The target was zebrafish WD repeat domain-containing protein 83 (wdr83). The site was a patch of loops and neighbouring strands mixing charged and hydrophobic side chains, and the binder was a nanobody.

Target sequence: MAFPQPRPQAPQLPQHLWRTVDCQQGAVRAVRFNADGNYLLTCGSDKSLKLWSVSRGTLLKTYSGHGYEVLDADGSYDNSQLCSCSSDKTVILWDVASGQVTRKLRGHAGKVNCVQFNEEATVMLSGSIDGTVRCWDTRSRRMEPIQILDESQDGISSLKVSEHELLTGSVDGRVRRYDLRMGQLQVDYIGSPITCVCFSRDGQCTLSSSLDSTVRLLDKSTGEMLGEYSGHVNKGYKLDCCLTDKDTHVLSCSEDGHVYYWDLVEGSLTLKLPVGKAVVQSLSFHPTEPRLLTSMEGRVQVWGAEPEDAAENES

Starting nanobody: QVQLVETGGGLVQPGGSLRLSCTASGFTFSTYAMNWVRQAPGKGLEWLSGISSGGSYTSYADSVKGRFTISRDNAKNTLYLQMNSLQPDDTAVYFCARDLSGWSPYGTYFDYWGQGTQVTVSS

Predicted complex (target, then binder):
């Protein structure tokens, strides 16, 4: 007598509010998990970068040094360093523990919209409205970029690094993928200003959001469109998109105060998460768990797949 | 200091054409999205058109789509608006405006404007 096999459970989606944080930073332009998902970064229009504990919801440190609003940030894999970028046209490398500026890197001719470490934190990559991506050596005292990528015909809105690949999104309506070892470039034409790009978790697809209120999933190797997701509003803001921790759903911010979830394969809307009554500017999905960060105005919210009392096993 | 100066306005008959120019100084023009906005007598501001910093993307309000064309020459620090098929309800002061965000051609926020140029469409 065999016991019946349990049916597979539906994917867990973060839809239950765990925490609201009033960041006291003016508008929060970007919210980011660190590499292990235990900390979050908030990029303030008040020129500050803040580091918070996700599990406790407490402020750990404030980083002051930018002259204008902070637009993006990233944490190194070992939690020892932060990088940030700003409307002041600079990239800053921070020592996490001391809060001191290690480097303030100049050279971009306009606002710096995006920044990320490579996996080893030996390089920072920054993208600017000036149409360039700049690569900075984190270990050198040199203040010059080690490489400048100027293929874009308009501003850079988003970038992501995976291994030796760099993915960029441009206002010129193109998604570009650079193989930094081989010097190869693949270009995918979307046709509307790109607001956000990312890789799928399995590394086989790219995702892009654009100002035509559409998110698109492409096969990385062929450039063929595998999915197209719409119904949200993205017409004038640099809004984030992402994939869930297990590549089951596509998410997008929206100007209507929601986060939209679509089934990756079916393309159907699964959830329209009400965040509030203003633009949802930024989101970040946990690297390994069904947990979501959202920013709306000066407020960050943490969302989980189940009510917080049921999830009390967090450290 | 940031300065935006509009020229090219004037009196034109219905169905006529005008080309407005906006000369920019005091900032790196090529790194900002730019916009045209107008204000008719006794009315609020109406966004008309935007262009990305590199010029690769343009957008238009429905009221002017097909009749107006925005362009820029980054080498000359100049923004243009070609206005065709003008009608009396196009009578307004026309402003060029710098986009605060720098990246959106839909005119979300403006941090600097010119003084404006008058366009009058009448018989």
């Amino acid at each position: 007598m065999a016991f019946p096999q349990p049916r597979p459970q539906a994917p867990q989606l973060p839809q239950h509010l765990w925490r609201t944080v009033d960041c006291q930073q003016g508008a929060v332009r970007a919210v980011r998990f660190n590499a292990d998902g235990n900390y979050l970064l908030t990029c303030g229009s008040d020129k500050s970068l803040k580091l918070w504990s996700v599990s406790r919801g407490t402020l750990l440190k404030t980083y002051s040094g930018h002259g204008y609003e902070v637009l993006d940030a990233d944490g190194s894999y070992d939690n020892s360093q932060l990088c940030s970028c700003s409307s002041d046209k600079t990239v800053i490398l921070w020592d996490v523990a001391s809060g001191q500026v290690t480097r303030k890197l100049r050279g971009h001719a306009g606002k710096v919209n995006c920044v990320q470490f490579n996996e080893e934190a030996t390089v920072m990559l920054s993208g600017s409205i000036d149409g360039t991506v700049r690569c900075w050596d984190t270990r050198s005292r040199r203040m010059e970029p080690i490489q400048i990528l100027d293929e874009s015909q308009d501003g850079i809105s988003s970038l992501k690094v995976s291994e030796h690949e760099l993915l960029t999104g441009s206002v010129d309506g193109r998604v570009r993928r650079y193989d930094l070892r081989m010097g190869q470039l693949q270009v995918d034409y979307i046709g509307s200003p790109i607001t956000c790009v990312c890789f799928s978790r399995d590394g086989q697809c790219t995702l892009s959001s654009s100002l035509d209120s559409t998110v698109r999933l492409l096969d990385k190797s062929t450039g063929e469109m595998l999915g197209e997701y719409s119904g949200h509003v993205n017409k004038g803001y640099k809004l984030d998109c992402c994939l869930t921790d297990k590549d089951t759903h596509v998410l997008s911010c929206s100007e209507d105060g929601h986060v939209y979830y679509w089934d990756l394969v079916e393309g159907s809307l699964t959830l329209k998460l009400p965040v509030g009554k203003a633009v949802v500017q930024s989101l970040s999905f946990h690297p390994t768990e069904p947990r979501l960060l959202t920013s709306m105005e000066g407020r960050v919210q943490v969302w989980g797949a189940e009510p917080e009392d049921a999830a009390e096993n967090e450290s | 200091q940031v300065q935006l100066v509009e020229t090219g306005g004037g009196l034109v008959q219905p169905g006529g054409s005008l080309r407005l120019s906006c000369t920019a100084s005091g900032f790196t023009f090529s790194t900002y999205a730019m916009n045209w906005v107008r204000q008719a007598p006794g009315k609020g501001l109406e966004w008309l058109s935007g262009i990305s910093s590199g010029g690769s993307y343009t957008s238009y309000a429905d009221s002017v789509k097909g009749r107006f064309t925005i362009s820029r020459d980054n080498a000359k620090n100049t923004l243009y608006l070609q206005m065709n098929s003008l009608q009396p309800d196009d009578t307004a002061v026309y402003f060029c405006a710098r986009d605060l965000s720098g990246w959106s051609p839909y005119g979300t926020y403006f941090d600097y404007w010119g003084q404006g140029t008058q366009v009058t469409v009448s018989s």

Structures and outcomes alike were computed rather than measured, with each edit judged by how a structure predictor scored the interface. Numbering is sequential along each chain, not an antibody scheme.

At the start, the binder's CDR2 residues Ser52 through Ser56 surrounded target Asp154 with hydrogen bonds. In CDR3, Trp103 lay against target Val171, Thr195, Tyr237 and Lys238, while the backbone of Leu100 and Ser101 bonded to target Lys111.

## Round 1: S52N+Y57W+W103S

Predicted affinity fell sharply with S52N+Y57W+W103S. Binder Ser52 had bonded to target Asp154, Tyr57 had rested on target Pro193, and Trp103 had supplied broad packing. Afterwards, the nanobody could not be placed reliably. Losing the large indole was a plausible cause, although the edits were not separated. The starting design remained the running best.

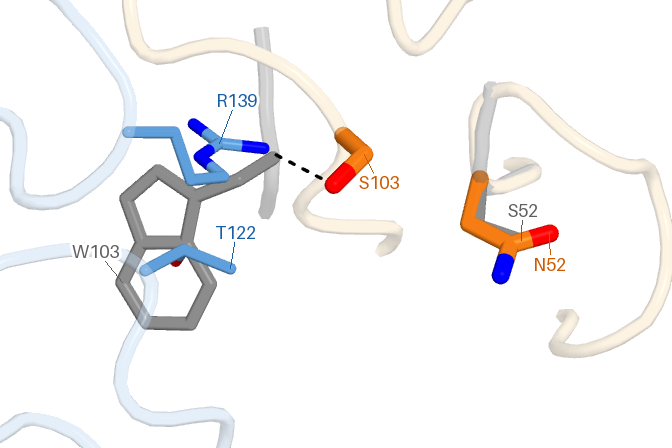
W103S and S52N with target Thr122 and Arg139, the old binder overlaid on the new pose (old side chains gray, new orange, target blue). In every panel, a dashed line is a polar contact in that particular model; the description keeps to bonds found in a majority of the models.

## Round 2: A33W

A33W improved predicted binding and became the running best. In CDR1, Ala33 had made no steady contact, whereas tryptophan reached target Val171. The pose shifted, and binder Tyr106 left target Leu211. Covering a hydrophobic surface beyond alanine's reach probably outweighed that loss.

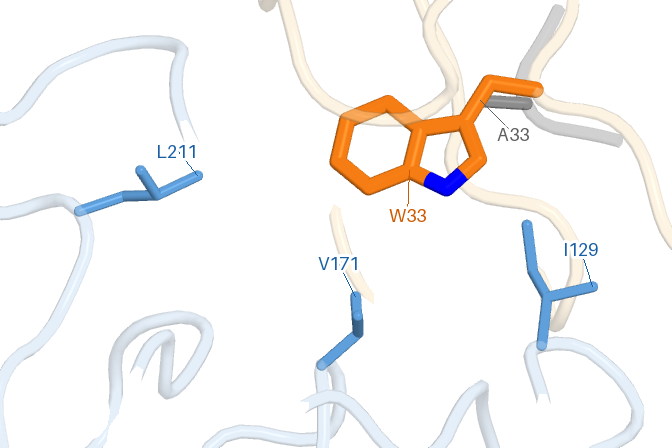
A33W with target Ile129, Val171 and Leu211.

## Round 3: G102E+S104E

The CDR3 pair G102E+S104E left predicted binding essentially unchanged. Where Gly102 had grazed target Lys111, glutamate formed a salt bridge and also lay against target Ile129. Glu104 kept the backbone bond to target Gly236 and added packing and a hydrogen bond with target Tyr237. These attractive contacts did not explain the flat result, and the pair was dropped.

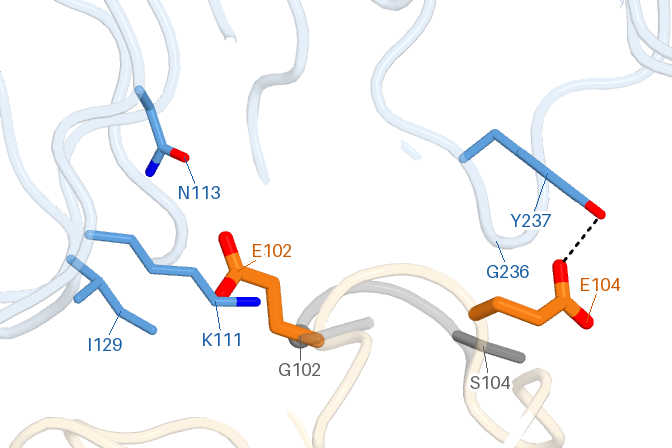
S104E and G102E with target Lys111, Asn113, Ile129, Gly236 and Tyr237.

## Round 4: G107S

G107S was predicted to be tolerated, without benefit, and was not kept. Neither residue at this CDR3 position engaged the target steadily. Nearby, binder Ser104 and Tyr106 gained contacts around target Gly236, apparently of little consequence.

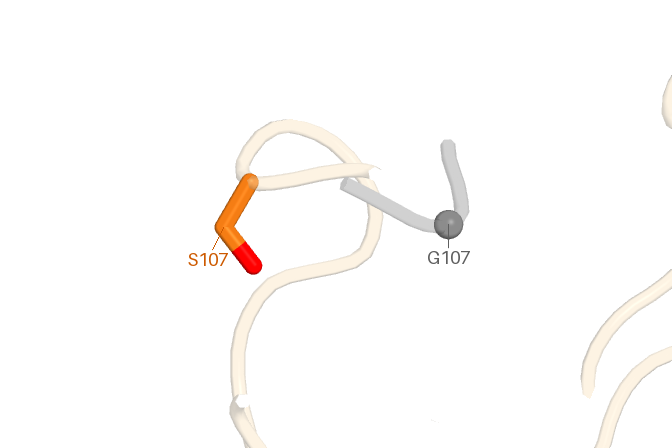
G107S, with the old binder overlaid on the new pose and no target residue close enough to draw.

## Round 5: S53K

S53K was far inferior by the score and was discarded. The CDR2 serine had touched target Ile129 and hydrogen-bonded to target Asp154. Lysine packed against both, plus target Asp130, but bonded to Asp154 only through its backbone. Despite the acidic neighbours, no salt bridge appeared, suggesting that a compact hydroxyl suited this spot better than a long, positive side chain.

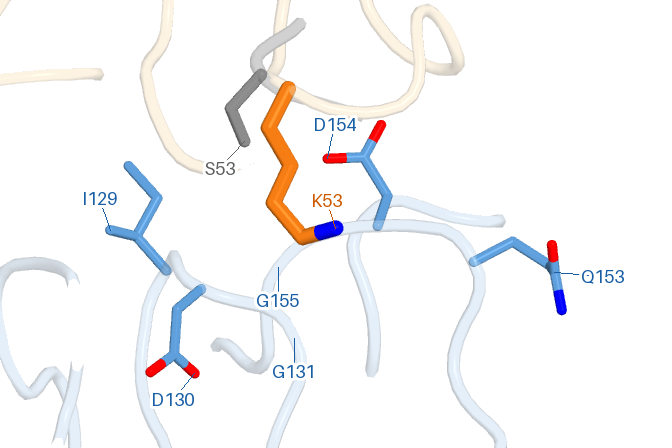
S53K with target Ile129, Asp130, Gln153 and Asp154.

## Round 6: S104E+P105L

Predicted affinity held level with S104E+P105L in CDR3. Leu105 extended proline's packing from target Gly236 to Tyr237 and made a backbone bond to the latter. Glu104, however, lost serine's backbone bond to target Gly236 and approached the similarly charged target Glu69. Gains and penalties may have cancelled, and the running best stood.

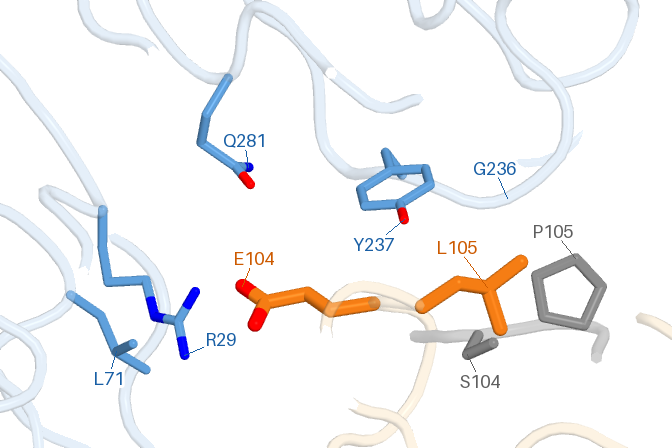
P105L and S104E with target Arg29, Gly236 and Tyr237, the old binder overlaid on the new pose.

## Round 7: S56T+G102E

With S56T+G102E, predicted affinity rose slightly, and both edits entered the running best. In CDR2, Thr56 preserved serine's hydrogen bonds to target Asp154 and added packing on target Gln153, consistent with keeping a hydroxyl while gaining a methyl. In CDR3, Glu102 turned a glancing contact with target Lys111 into a salt bridge, though binder Ser101 lost its backbone bond to that lysine. Neither edit was tested alone, so either could have contributed.

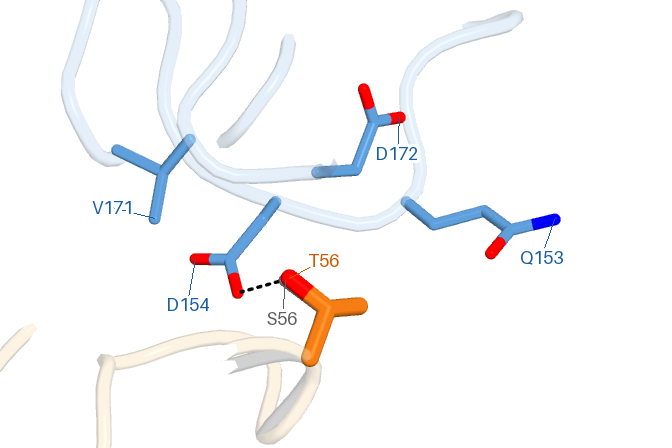
S56T with target Gln153, Asp154, Val171 and Asp172.

## Round 8: S30R+S104E+P105M

S30R+S104E+P105M was about equal to the running best by the score and was set aside. In CDR1, Arg30 brushed target Ala109 and Asp130, where serine had lacked steady contact. Position 104 stayed marginal, while Met105 added target Gly236 to proline's contact with target Tyr237. Binder Glu102 lost its salt bridge and Trp103 lost some packing, possibly offsetting the additions.

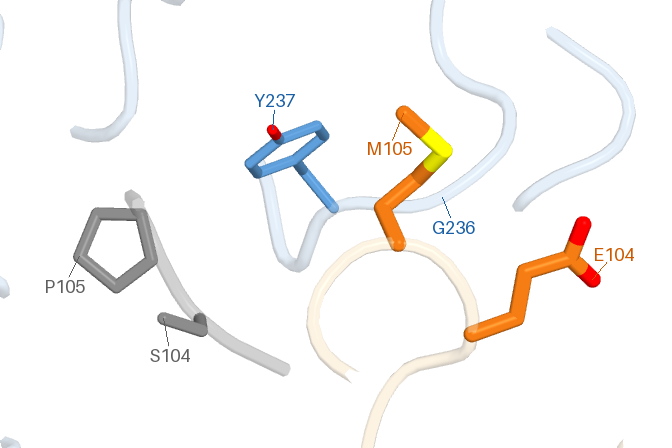
P105M and S104E with target Gly236 and Tyr237, the old binder overlaid on the new pose.

## Round 9: T28I+P105M

Predicted binding was unchanged by T28I+P105M, so neither edit was retained. In CDR1, Ile28 settled against target Ala109, which threonine had only skimmed. Met105 exchanged proline's contact with target Tyr237 for target Lys235 and Gly236. Larger hydrophobic side chains here seemed to offer no net advantage.

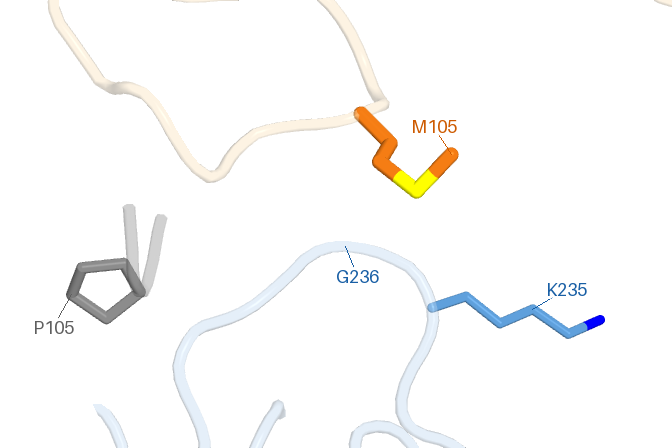
P105M with target Lys235 and Gly236, the old binder overlaid on the new pose.

## Round 10: S59Y+T108G

S59Y+T108G was predicted to be neutral and was not carried forward. Binder positions 59 in CDR2 and 108 in CDR3 had no stable target contact before or after, which probably explained their tolerance of quite different side chain sizes.

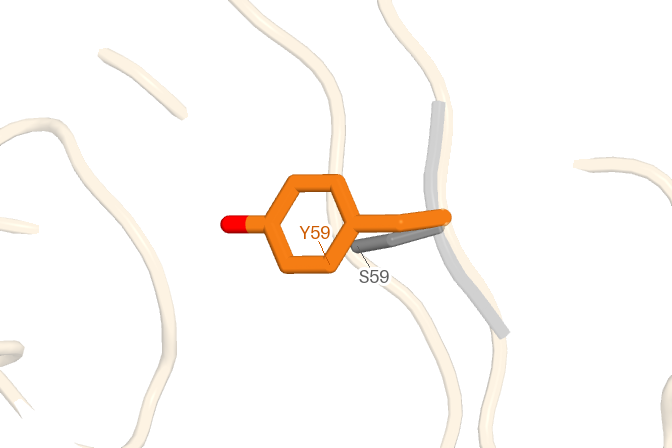
S59Y, with no target residue near enough to draw.

## Round 11: S52Y+T56N

S52Y+T56N was predicted to be severely damaging, leaving the running best in place. Both original CDR2 residues had hydrogen-bonded to target Asp154, and the edited nanobody had no dependable pose. Tyrosine may have crowded the loop, or asparagine may have disturbed its bonding geometry. Both rounds that replaced Ser52 ended this way, but each included other edits.

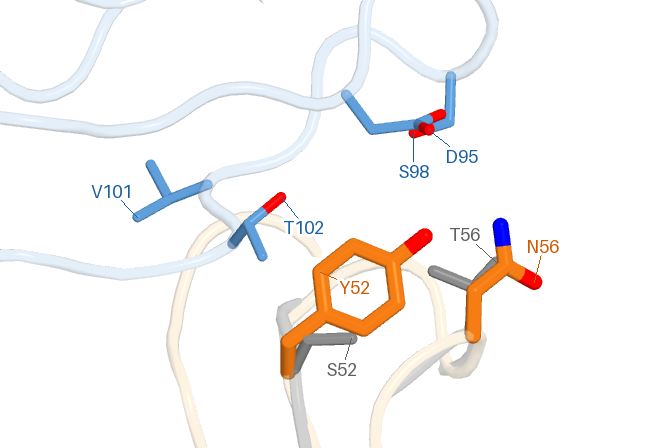
T56N and S52Y with target Asp95, Ser98, Val101 and Thr102, the old binder overlaid on the new pose.

## Round 12: S30R+S101D+S104E

S30R+S101D+S104E was superior by the score and became the running best. The original serines had made little or no contact. Now Asp101 and Glu104 in CDR3 both formed salt bridges with target Arg29, and Glu104 also leaned on target Tyr237. Binder Arg30 only grazed target Ala109 and Asp130.

Charge pairing plausibly outweighed the proximity of Asp101 to target Glu69. The contrast with round 8 pointed toward S101D, but that round also included P105M, so the credit belonged to the combination.

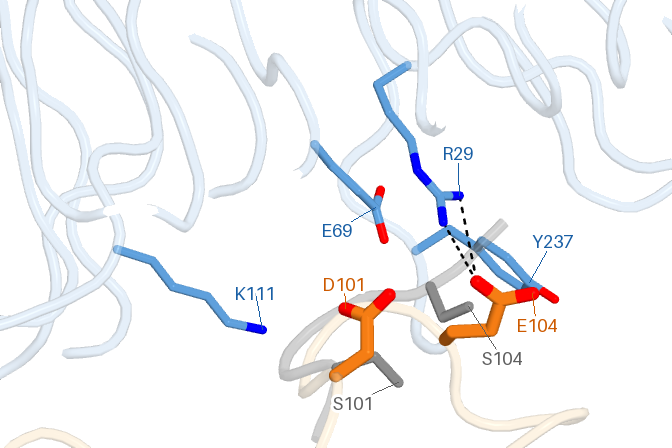
S104E and S101D with target Arg29, Glu69, Lys111 and Tyr237.

## Round 13: P105M

On its own, P105M left predicted affinity about the same and was not adopted. The CDR3 proline had contacted target Gly236 and Tyr237, while methionine reached target Arg29, Tyr237 and Gln281. Binder Glu104 gained backbone bonds, and Asp101 lost both its salt bridge and its like-charge neighbour. This looked like an even trade.

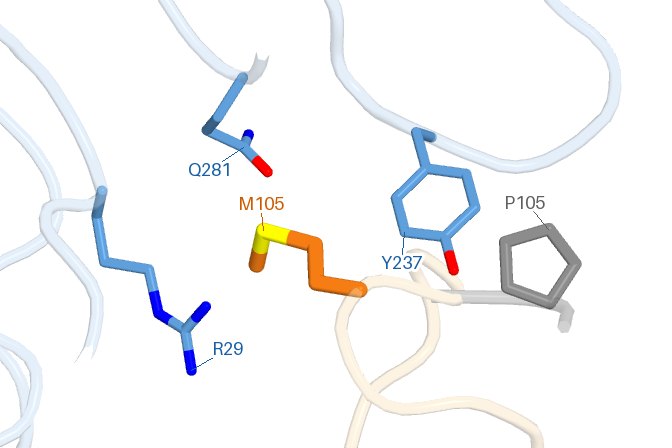
P105M with target Arg29, Tyr237 and Gln281, the old binder overlaid on the new pose.

## Round 14: W103Y+P105L

Predicted binding was reduced by W103Y+P105L, and this CDR3 pair was rejected. Trp103 had spanned target Ser157, Val171, Thr195, Leu211, Tyr237 and Lys238. Tyrosine retained only Lys238 of these, adding target Leu71 and a hydrogen bond to target Asn113. Leu105 lost proline's contact with target Tyr237. Since P105L had been tolerated in round 6, the smaller ring was the likelier cause, though it was not isolated.

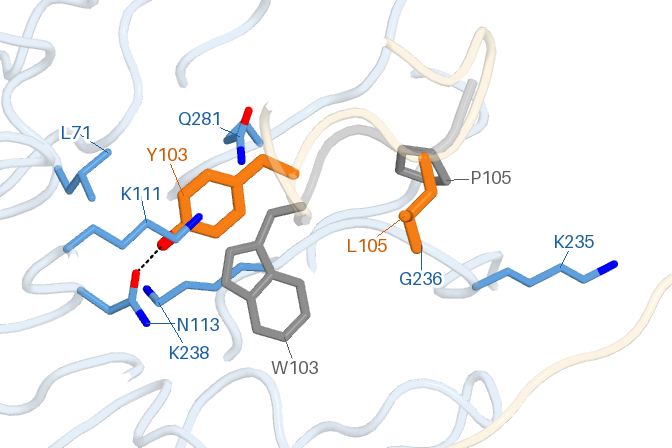
W103Y and P105L with target Leu71, Asn113, Gly236 and Lys238.

## The overall best

The round 12 design, carrying S30R+A33W+S56T+S101D+G102E+S104E, was best overall. It was far superior to the start by the score, with a confidently predicted interface.

Final nanobody: QVQLVETGGGLVQPGGSLRLSCTASGFTFRTYWMNWVRQAPGKGLEWLSGISSGGTYTSYADSVKGRFTISRDNAKNTLYLQMNSLQPDDTAVYFCARDLDEWEPYGTYFDYWGQGTQVTVSS

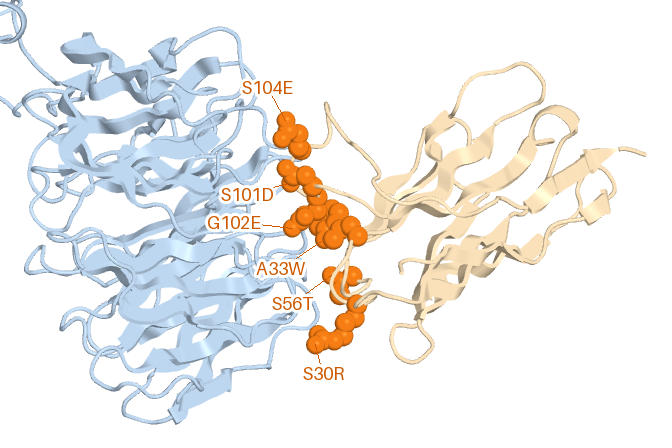
The final complex, with the target pale blue, the binder pale orange and side chains that differ from the start as orange spheres.

## What this target wants

The predictions favored a compact CDR2 around target Asp154, with small hydroxyl side chains at binder positions 52, 53 and 56 and backbone bonds from Gly54 and Gly55. They favored tryptophan at binder position 33, against target Val171, and at 103, across the surface including target Val171, Leu211 and Tyr237. In combination, acidic CDR3 residues suited the basic part of the site, with Glu102 facing target Lys111, and Asp101 and Glu104 facing target Arg29.

The predictions argued against lysine at binder position 53 and, less directly, against enlarging Ser52 or shrinking Trp103. Edits at binder positions 28, 59, 105, 107 and 108 brought no predicted gain, even when they added contacts.